User: What is the target, and how does the starting design sit on it?

The target, an M67 family metallopeptidase from a Pseudomonadota bacterium: MISINSKQMEAIFNHGKEGYPHEVCGIILGACSGHTKKAVEIRKAGNLNTDRAHDRYEMDPKDLLAAEREAKEMGIEVVGFYHTHPDHPAAPSEFDRQRAWPMYSYLIISVREGEDVSVRSWQLNDETEKFEEEKILGESE

The starting minibinder: SRARERLERRLERQGLSPRVASLVVGLIDKALREGMSFEELWEEVYELMKRVMGIPEDPDEWARLYYLAFIAYLALRAYLKRAREERARRQ

Backbone model:
Amino acid sequence: MISINSKQMEAIFNHGKEGYPHEVCGIILGACSGHTKKAVEIRKAGNLNTDRAHDRYEMDPKDLLAAEREAKEMGIEVVGFYHTHPDHPAAPSEFDRQRAWPMYSYLIISVREGEDVSVRSWQLNDETEKFEEEKILGESE
Amino acid sequence: SRARERLERRLERQGLSPRVASLVVGLIDKALREGMSFEELWEEVYELMKRVMGIPEDPDEWARLYYLAFIAYLALRAYLKRAREERARRQ
């Protein structure tokens, strides 16, 4: 499961709304203990994919490198990623599954008509190589 | 180990031959054991890919390979950390 507070979630939703109708992505920095992750920082990343025919994204590697350097300085780590699905459900595509890496949380944000947002979190199961939904824990307010 | 095999398969799905994927994961594993920075590791991966595949004509292909190497490095590091924690918990 992954813990994300309301400010962090709002930042992710706003990024998705600002980017609509394009897919946006970002990096979740935090701490991991066993199967539990806690988000500490959210970092936007550039999406290099200009193809609008698919629900695909390609994170700018310079942004991932910068986020990792910052995480190391803070004594935390990359624990997951997020990306948006403009006008599509908050569920992973086959493309998402094929490109996923074990051990990370993958937040997928549905952004319908630029305003209606919802989020689900997913982890790739090491043994089955299928996404399993992950519980998001957050603060009300 | 299963972690290395999974990473090799992920690299294969991204277009690397089984042999190249195995060599790259081996370099990543060595780098993590020796405490190498990713930048030092990338120099070795770059030279390996040059020898095996030649110089890519497309600069975007090099950027993609850089991304693949970096994310695989982070993933293996995370996986090995989890495995050590699992062993410590069971002792």
């Amino acid at each position: 499961m992954i813990s994300i507070n309301s400010k962090q979630m709002e930042a992710i939703f706003n990024h998705g709304k600002e980017g609509y109708p394009h897919e946006v992505c970002g990096i979740i920095l935090g701490a991991c203990s066993g199967h539990t992750k806690k988000a500490v920082e959210i970092r936007k990343a550039g999406n290099l994919n200009t193809d609008r025919a698919h629900d695909r994204y390609e994170m700018d590697p310079k942004d991932l490198l910068a986020a990792e350097r910052e995480a190391k300085e803070m004594g935390i780590e990359v624990v997951g990623f997020y990306h948006t699905h403009p006008d599509h459900p908050a569920a992973p595509s086959e493309f998402d599954r094929q490109r996923a890496w074990p051990m990370y949380s993958y937040l997928i944000i549905s952004v319908r008509e630029g305003e209606d947002v919802s989020v689900r979190s997913w982890q790739l199961n090491d043994e089955t190589e299928k996404f399993e939904e992950e519980k998001i824990l957050g603060e009300s307010e | 180990s299963r972690a290395r095999e999974r990473l090799e398969r992920r690299l294969e799905r991204q277009g690397l031959s089984p042999r190249v994927a195995s060599l790259v994961v081996g370099l990543i594993d060595k780098a993590l054991r020796e405490g190498m920075s990713f930048e030092e590791l990338w120099e070795e991966v770059y030279e390996l890919m040059k020898r095996v595949m030649g110089i890519p004509e497309d600069p975007d292909e090099w950027a993609r390979l850089y991304y693949l190497a970096f994310i695989a490095y982070l993933a293996l590091r995370a996986y090995l950390k989890r495995a050590r924690e699992e062993r410590a918990r069971r002792q």

Reply: The structures and outcomes here are model predictions, plausible but untested by experiment. The binder mainly uses helices 1 and 4. Helix 4 lies along the target's nonpolar Pro61, Leu64, Leu65, Phe81, Trp101 and Met103. Helix 1 also touches Trp101, and its arginines pair with the target's Asp126, Glu127 and Glu129.

User: Will the target be bound less tightly after changing the binder's arginine 6 to glutamate and isoleucine 71 to tyrosine?

Reply: Yes, less tightly, the model predicts, and no reliable pose emerges. Originally, Arg6 pairs with the target's Asp126, while Ile71 rests against its Leu64, Phe81 and Trp101. Charge repulsion or crowding by the tyrosine ring could be responsible.

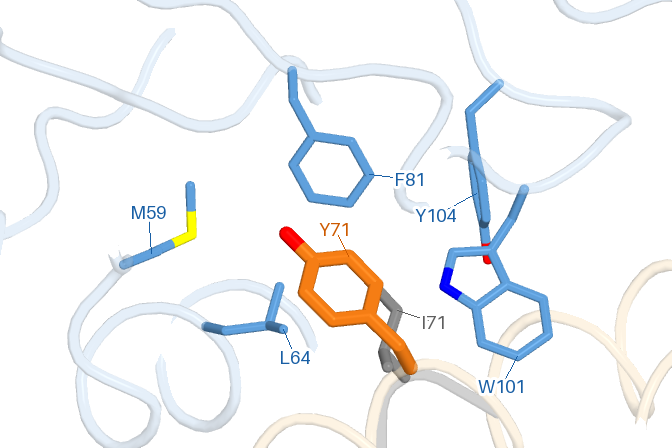
Isoleucine 71 to tyrosine near the target's Leu64, Phe81 and Trp101, with the old side chain gray, the new orange and target residues blue. Here and below, any dashes link polar atoms that lie close in one sampled model; the discussion ignores those that don't recur across predictions.

User: Is the phenylalanine 70 to valine variant a weaker or stronger partner?

Reply: Much stronger, by prediction, so it becomes the baseline. Valine keeps the ring's contacts with the target's Leu64 and Leu65 but leaves Glu68. A compact side chain may let the binder settle better, since its Leu11 now reaches the target's Trp101 and its Arg10 pairs with Glu129.

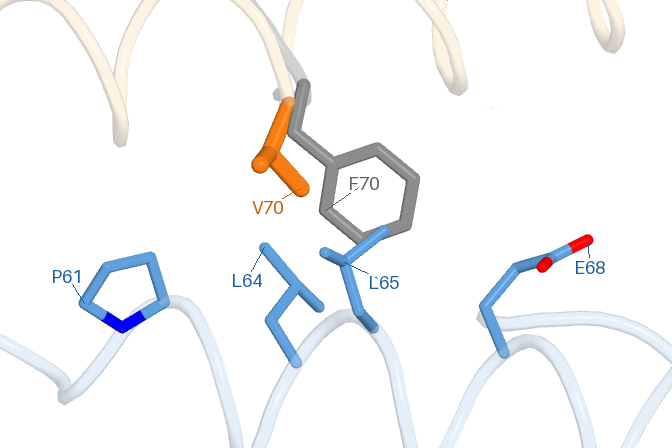
Phenylalanine 70 to valine beside the target's Leu64, Leu65 and Glu68.

User: I'm tempted to drop the variant with glutamine 14 to arginine, tyrosine 67 to leucine and arginine 82 to methionine. Would I miss a better binder?

Reply: No, drop it; predicted binding declines. Arg14 loses glutamine's hydrogen bond to the target's Gln98 backbone and brings positive charge near its Arg99. Leu67 gives up the target's Leu64, and Met82 only grazes its Met103. No single change can be blamed.

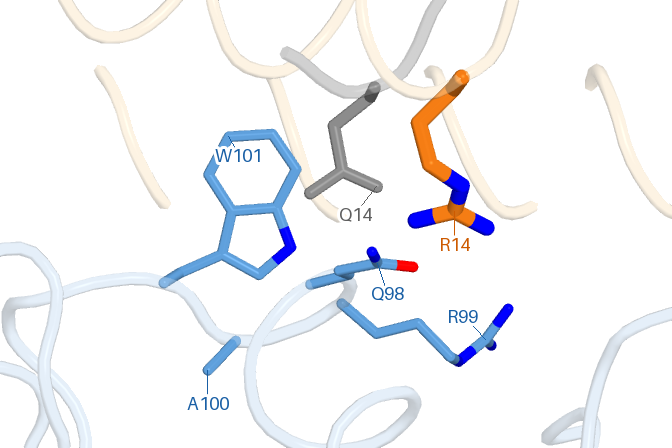
Glutamine 14 to arginine near the target's Gln98 and Arg99.

User: Will tyrosine 66 to methionine with tyrosine 67 to leucine loosen binding?

Reply: No, it is expected to tighten, and both carry forward. Both positions stay on the target's Pro61; Met66 lets go of Leu65, and Leu67 trades Leu64 for Met59. Slimmer nonpolar side chains may fit this patch better than two rings.

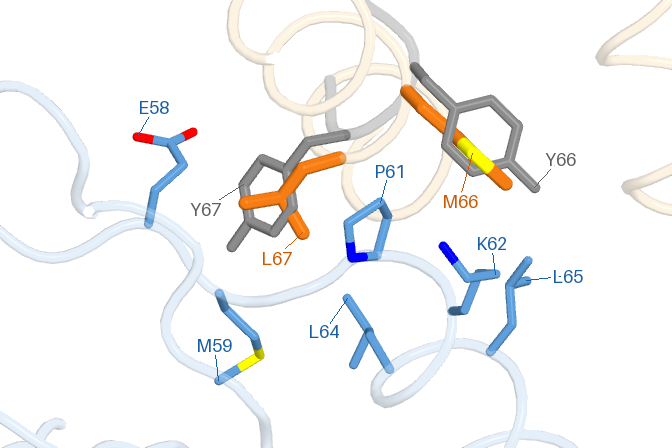
Tyrosine 66 to methionine and tyrosine 67 to leucine around the target's Met59 and Pro61.

User: Does lysine 81 to proline make a weaker or stronger partner?

Reply: Far weaker, the prediction says. Lysine only brushes the target's Glu77, and proline has no lasting contact. Proline lacks the backbone hydrogen a helix needs, so it probably distorts helix 4, which could explain distant losses such as the binder's Val70 leaving the target's Leu65.

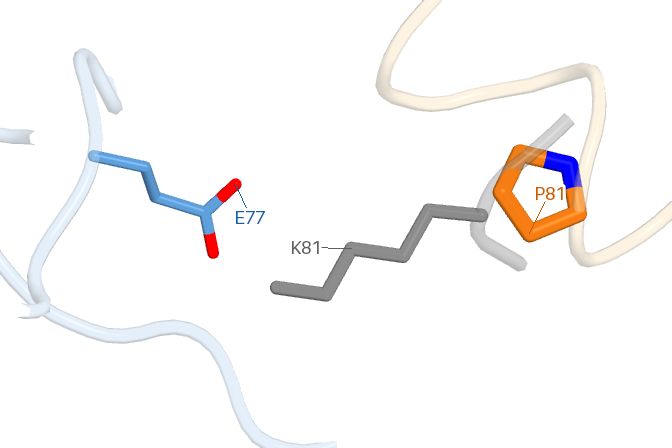
Lysine 81 to proline near the target's Glu77.

User: Would skipping glutamine 14 to arginine, phenylalanine 38 to tryptophan and leucine 76 to valine mean missing a better binder?

Reply: Yes, keep them; modelled binding improves greatly, making this the baseline. The pose shifts, and Arg14, though still near the target's Arg99, now forms a salt bridge with its Glu58. Trp38 leaves the target's Leu65 and skims Glu68 and Glu77, while position 76 still makes no lasting contact. Arg14 also appears in a weaker variant without that bridge, so context seems to matter, and credit cannot be divided.

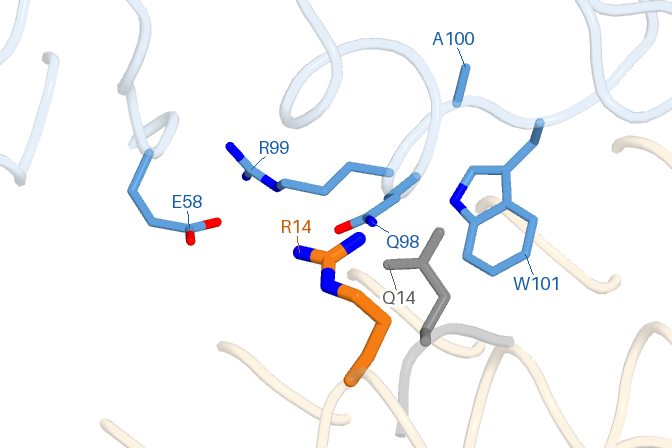
Glutamine 14 to arginine with the target's Glu58 and Arg99.

User: Will the target be held less tightly after arginine 14 to glutamate and glutamate 85 to histidine?

Reply: Yes, far less tightly in the model. Glu14 pairs with the target's Arg99 but forfeits Glu58, and the binder's Arg10 loses a backbone bond to the target's Arg97. Position 85 barely reaches the target's Met103 either way. Glu58 may be the more useful partner, though histidine could also contribute to the decline.

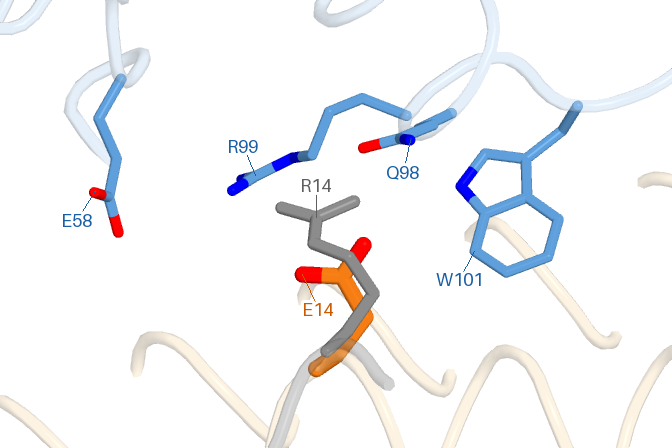
Arginine 14 to glutamate near the target's Glu58 and Arg99.

User: Is the variant with arginine 6 to lysine and arginine 10 to aspartate weaker or stronger?

Reply: Much weaker, as computed, with no dependable pose. In the baseline, Arg6 grips the target's Asp126, while Arg10 lies on its Trp101 and hydrogen-bonds to the backbone of Arg97, Gln98 and Ala100. Aspartate cannot donate those bonds and lysine offers fewer than arginine, so this network probably unravels.

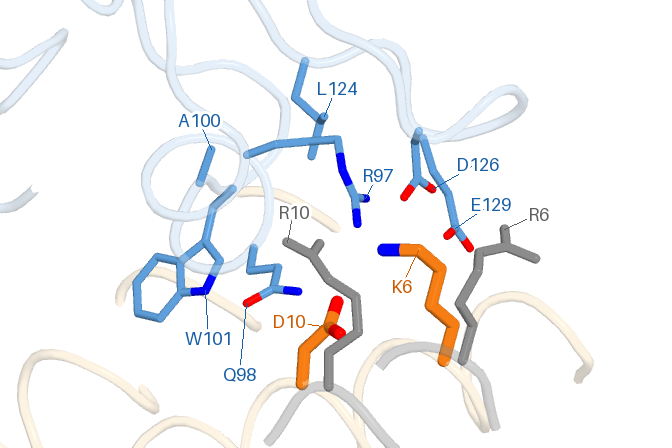
Arginine 6 to lysine and arginine 10 to aspartate near the target's Trp101 and Asp126.

User: If I drop isoleucine 71 to leucine with arginine 82 to lysine, do I miss an improvement?

Reply: No, predicted binding falls sharply. Leu71 grazes the target's Trp101 as isoleucine does, losing only a faint touch on Glu58, and Lys82 keeps the target's Met103 and Asp126. The contacts don't explain so large a loss.

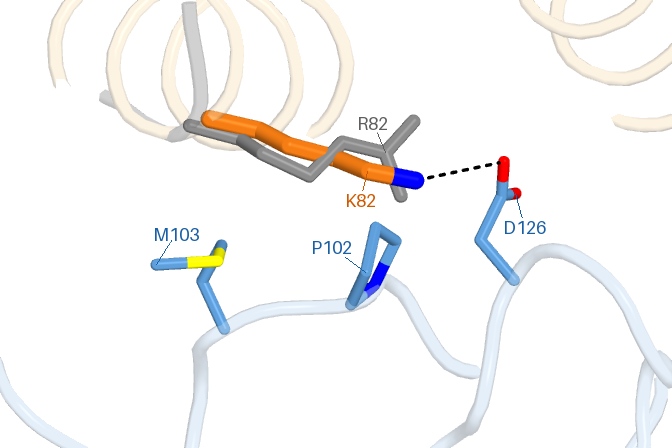
Arginine 82 to lysine beside the target's Met103 and Asp126.

User: Will arginine 82 to methionine with arginine 87 to alanine weaken the hold?

Reply: No, it is predicted to be about equally tight, so the baseline stays. Met82 loses the salt bridge to the target's Asp126 but lies against Pro102, Met103 and Asp126, perhaps compensating through packing. Position 87 has no lasting contact either way.

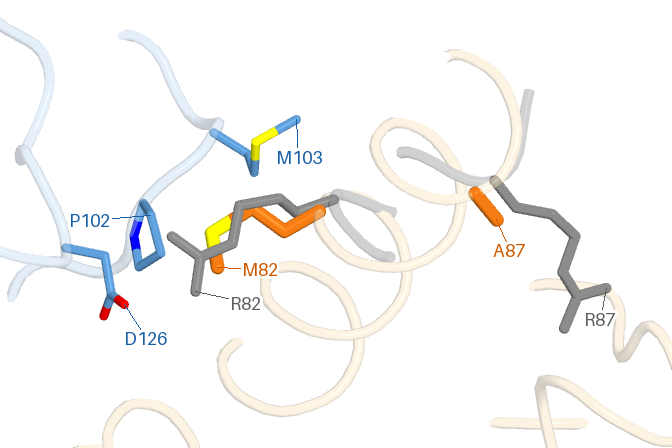
Arginine 82 to methionine and arginine 87 to alanine, with the target's Pro102, Met103 and Asp126.

User: Do lysine 81 to methionine and arginine 82 to methionine give a weaker or stronger partner?

Reply: Apparently neither, according to the model, so neither is kept. Salt bridges to the target's Glu77 and Asp126 disappear, but both methionines still cover its Met103. Long side chains seem to matter more here than charge.

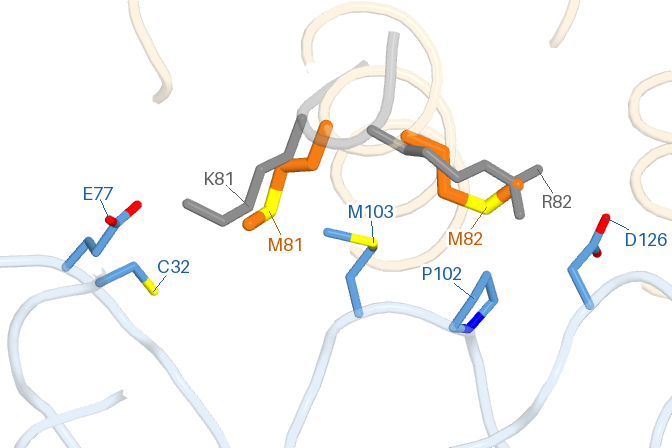
Lysine 81 to methionine and arginine 82 to methionine near the target's Glu77, Met103 and Asp126.

User: I'm tempted to omit tyrosine 73 to histidine with tyrosine 79 to lysine. Would I lose a better binder?

Reply: No, computed binding drops steeply and the pose becomes uncertain. In the baseline, Tyr73 hydrogen-bonds to the target's Glu68, and Tyr79 to its Asp126 while resting on Pro102. Tyrosine combines a broad ring with a far-reaching hydroxyl, which neither replacement probably reproduces.

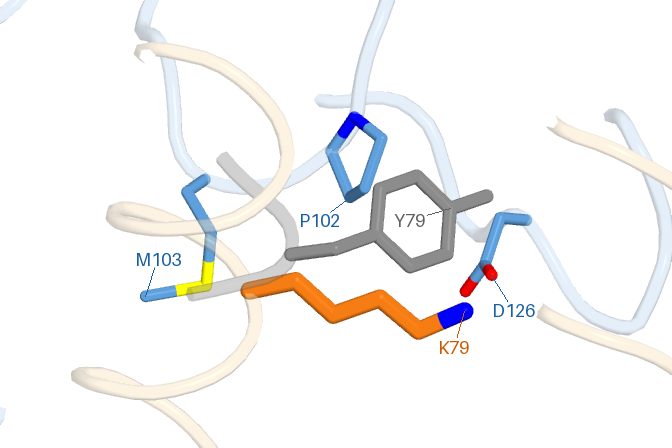
Tyrosine 79 to lysine, overlaid on the baseline's pose near the target's Pro102 and Asp126.

User: Will binding be looser after glutamate 39 to serine, tryptophan 42 to leucine and arginine 87 to alanine?

Reply: Yes, much looser by prediction, with no trustworthy pose. In the baseline, Glu39 pairs with the target's Lys72, Trp42 covers its Leu65, and Arg87 has no steady partner. Shrinking two helix 3 contacts together may remove too much support.

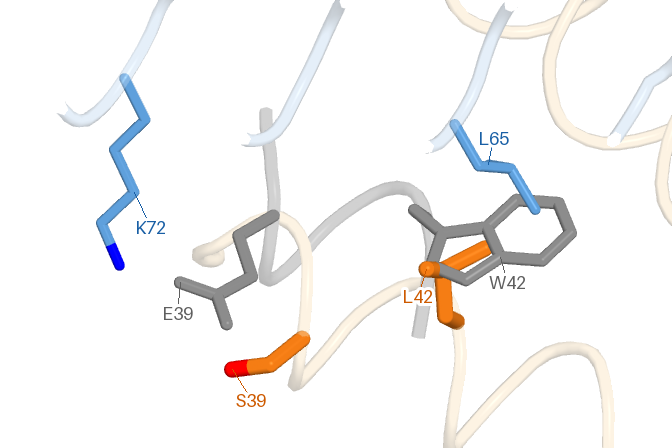
Glutamate 39 to serine and tryptophan 42 to leucine, overlaid on the baseline's pose near the target's Leu65 and Lys72.

User: Is the leucine 74 to glutamine variant weaker or stronger?

Reply: Weaker, the model suggests. Leucine nestles against the target's Leu64 and Phe81, with a backbone hydrogen bond involving its Tyr104. Glutamine retains only Leu64. A polar amide probably suits this greasy spot poorly.

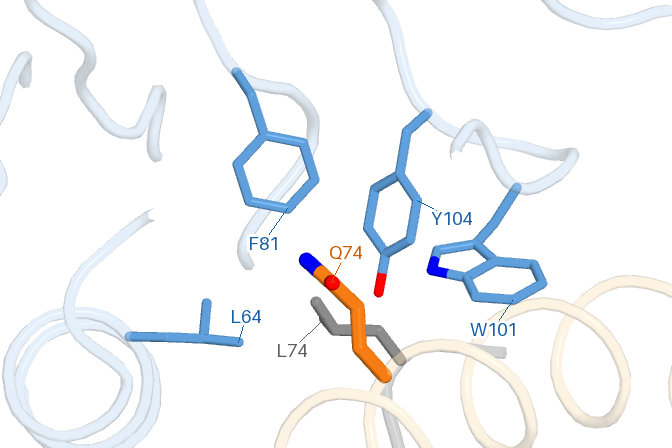
Leucine 74 to glutamine among the target's Leu64, Phe81 and Tyr104.

User: Would leaving out glutamate 39 to serine with leucine 67 to lysine cost me a better binder?

Reply: No, expected binding is about the same, and the baseline stands. Ser39 replaces the salt bridge to the target's Lys72 with a hydrogen bond. Lys67 leaves the target's Pro61 and pairs with Glu58, while the binder's Arg14 loses that partner, so the exchanges may cancel.

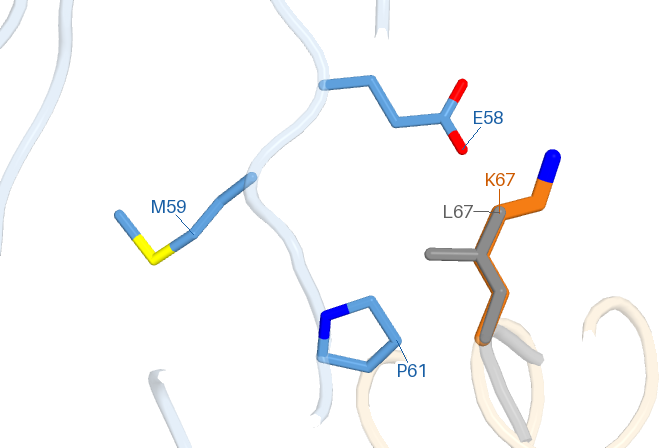
Leucine 67 to lysine near the target's Glu58 and Pro61.

User: Will the target be bound less tightly after tryptophan 42 to leucine, isoleucine 71 to aspartate and alanine 75 to glycine?

Reply: No, about equally tightly in the prediction, so the baseline remains. Leu42 keeps the target's Leu65 and adds Leu64. Asp71 hydrogen-bonds to the target's Trp101, perhaps offsetting the packing Gly75 loses there. Leu42, like Ser39, is evidently tolerable in some combinations.

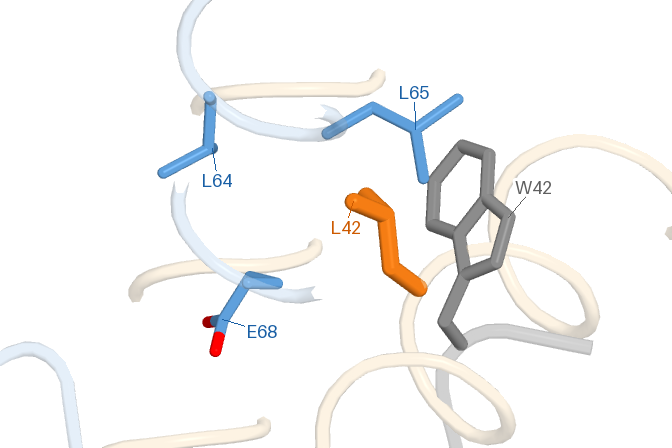
Tryptophan 42 to leucine beside the target's Leu64 and Leu65.

User: Does methionine 66 to valine make a weaker or stronger partner?

Reply: Far weaker, as modelled. Methionine lightly touches the target's Pro61 and Leu65, whereas valine sits against Pro61 alone, and the binder's Ala78 loses the target's Tyr104. These small differences don't readily account for the decline.

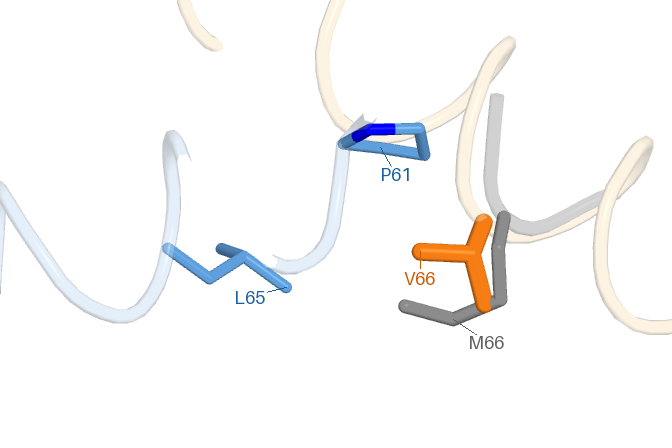
Methionine 66 to valine near the target's Pro61 and Leu65.

User: Which design comes out best overall?

Reply: The one carrying Arg14, Trp38, Met66, Leu67, Val70 and Val76. It is predicted to bind far better than the start, with a confidently modelled interface.

Its sequence: SRARERLERRLERRGLSPRVASLVVGLIDKALREGMSWEELWEEVYELMKRVMGIPEDPDEWARLMLLAVIAYLAVRAYLKRAREERARRQ

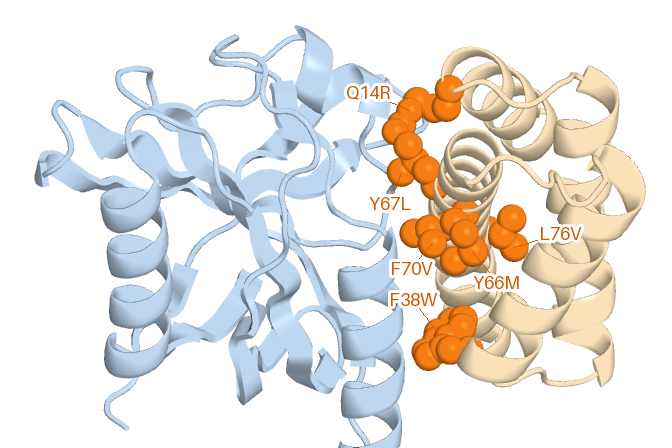
The final complex, with the target pale blue, the binder pale orange and changed side chains as orange spheres.

User: What does this target want from a binder?

Reply: The predictions favor a nonpolar helix 4 face, with compact Val70 and hydrophobic Leu74 against the target's Pro61, Leu64, Leu65 and Phe81, and methionine rather than valine at binder position 66. The binder's Leu7, Leu11 and Ala75 cover the target's Trp101, while long side chains at 81 and 82, charged or methionine, cover its Met103.

Around that core, they favor arginines at binder positions 6 and 10 for the target's Asp126 and the backbone around Gln98, a positive charge from 14 or 67 for its Glu58, and tyrosines at 73 and 79 for its Glu68 and Asp126. Most of these preferences rest on combined changes and are less certain.

They argue against phenylalanine at 70, glutamine at 74 and proline at 81, and more tentatively against acidic residues at 6, 10 or 14, or shrinking 39 and 42 together.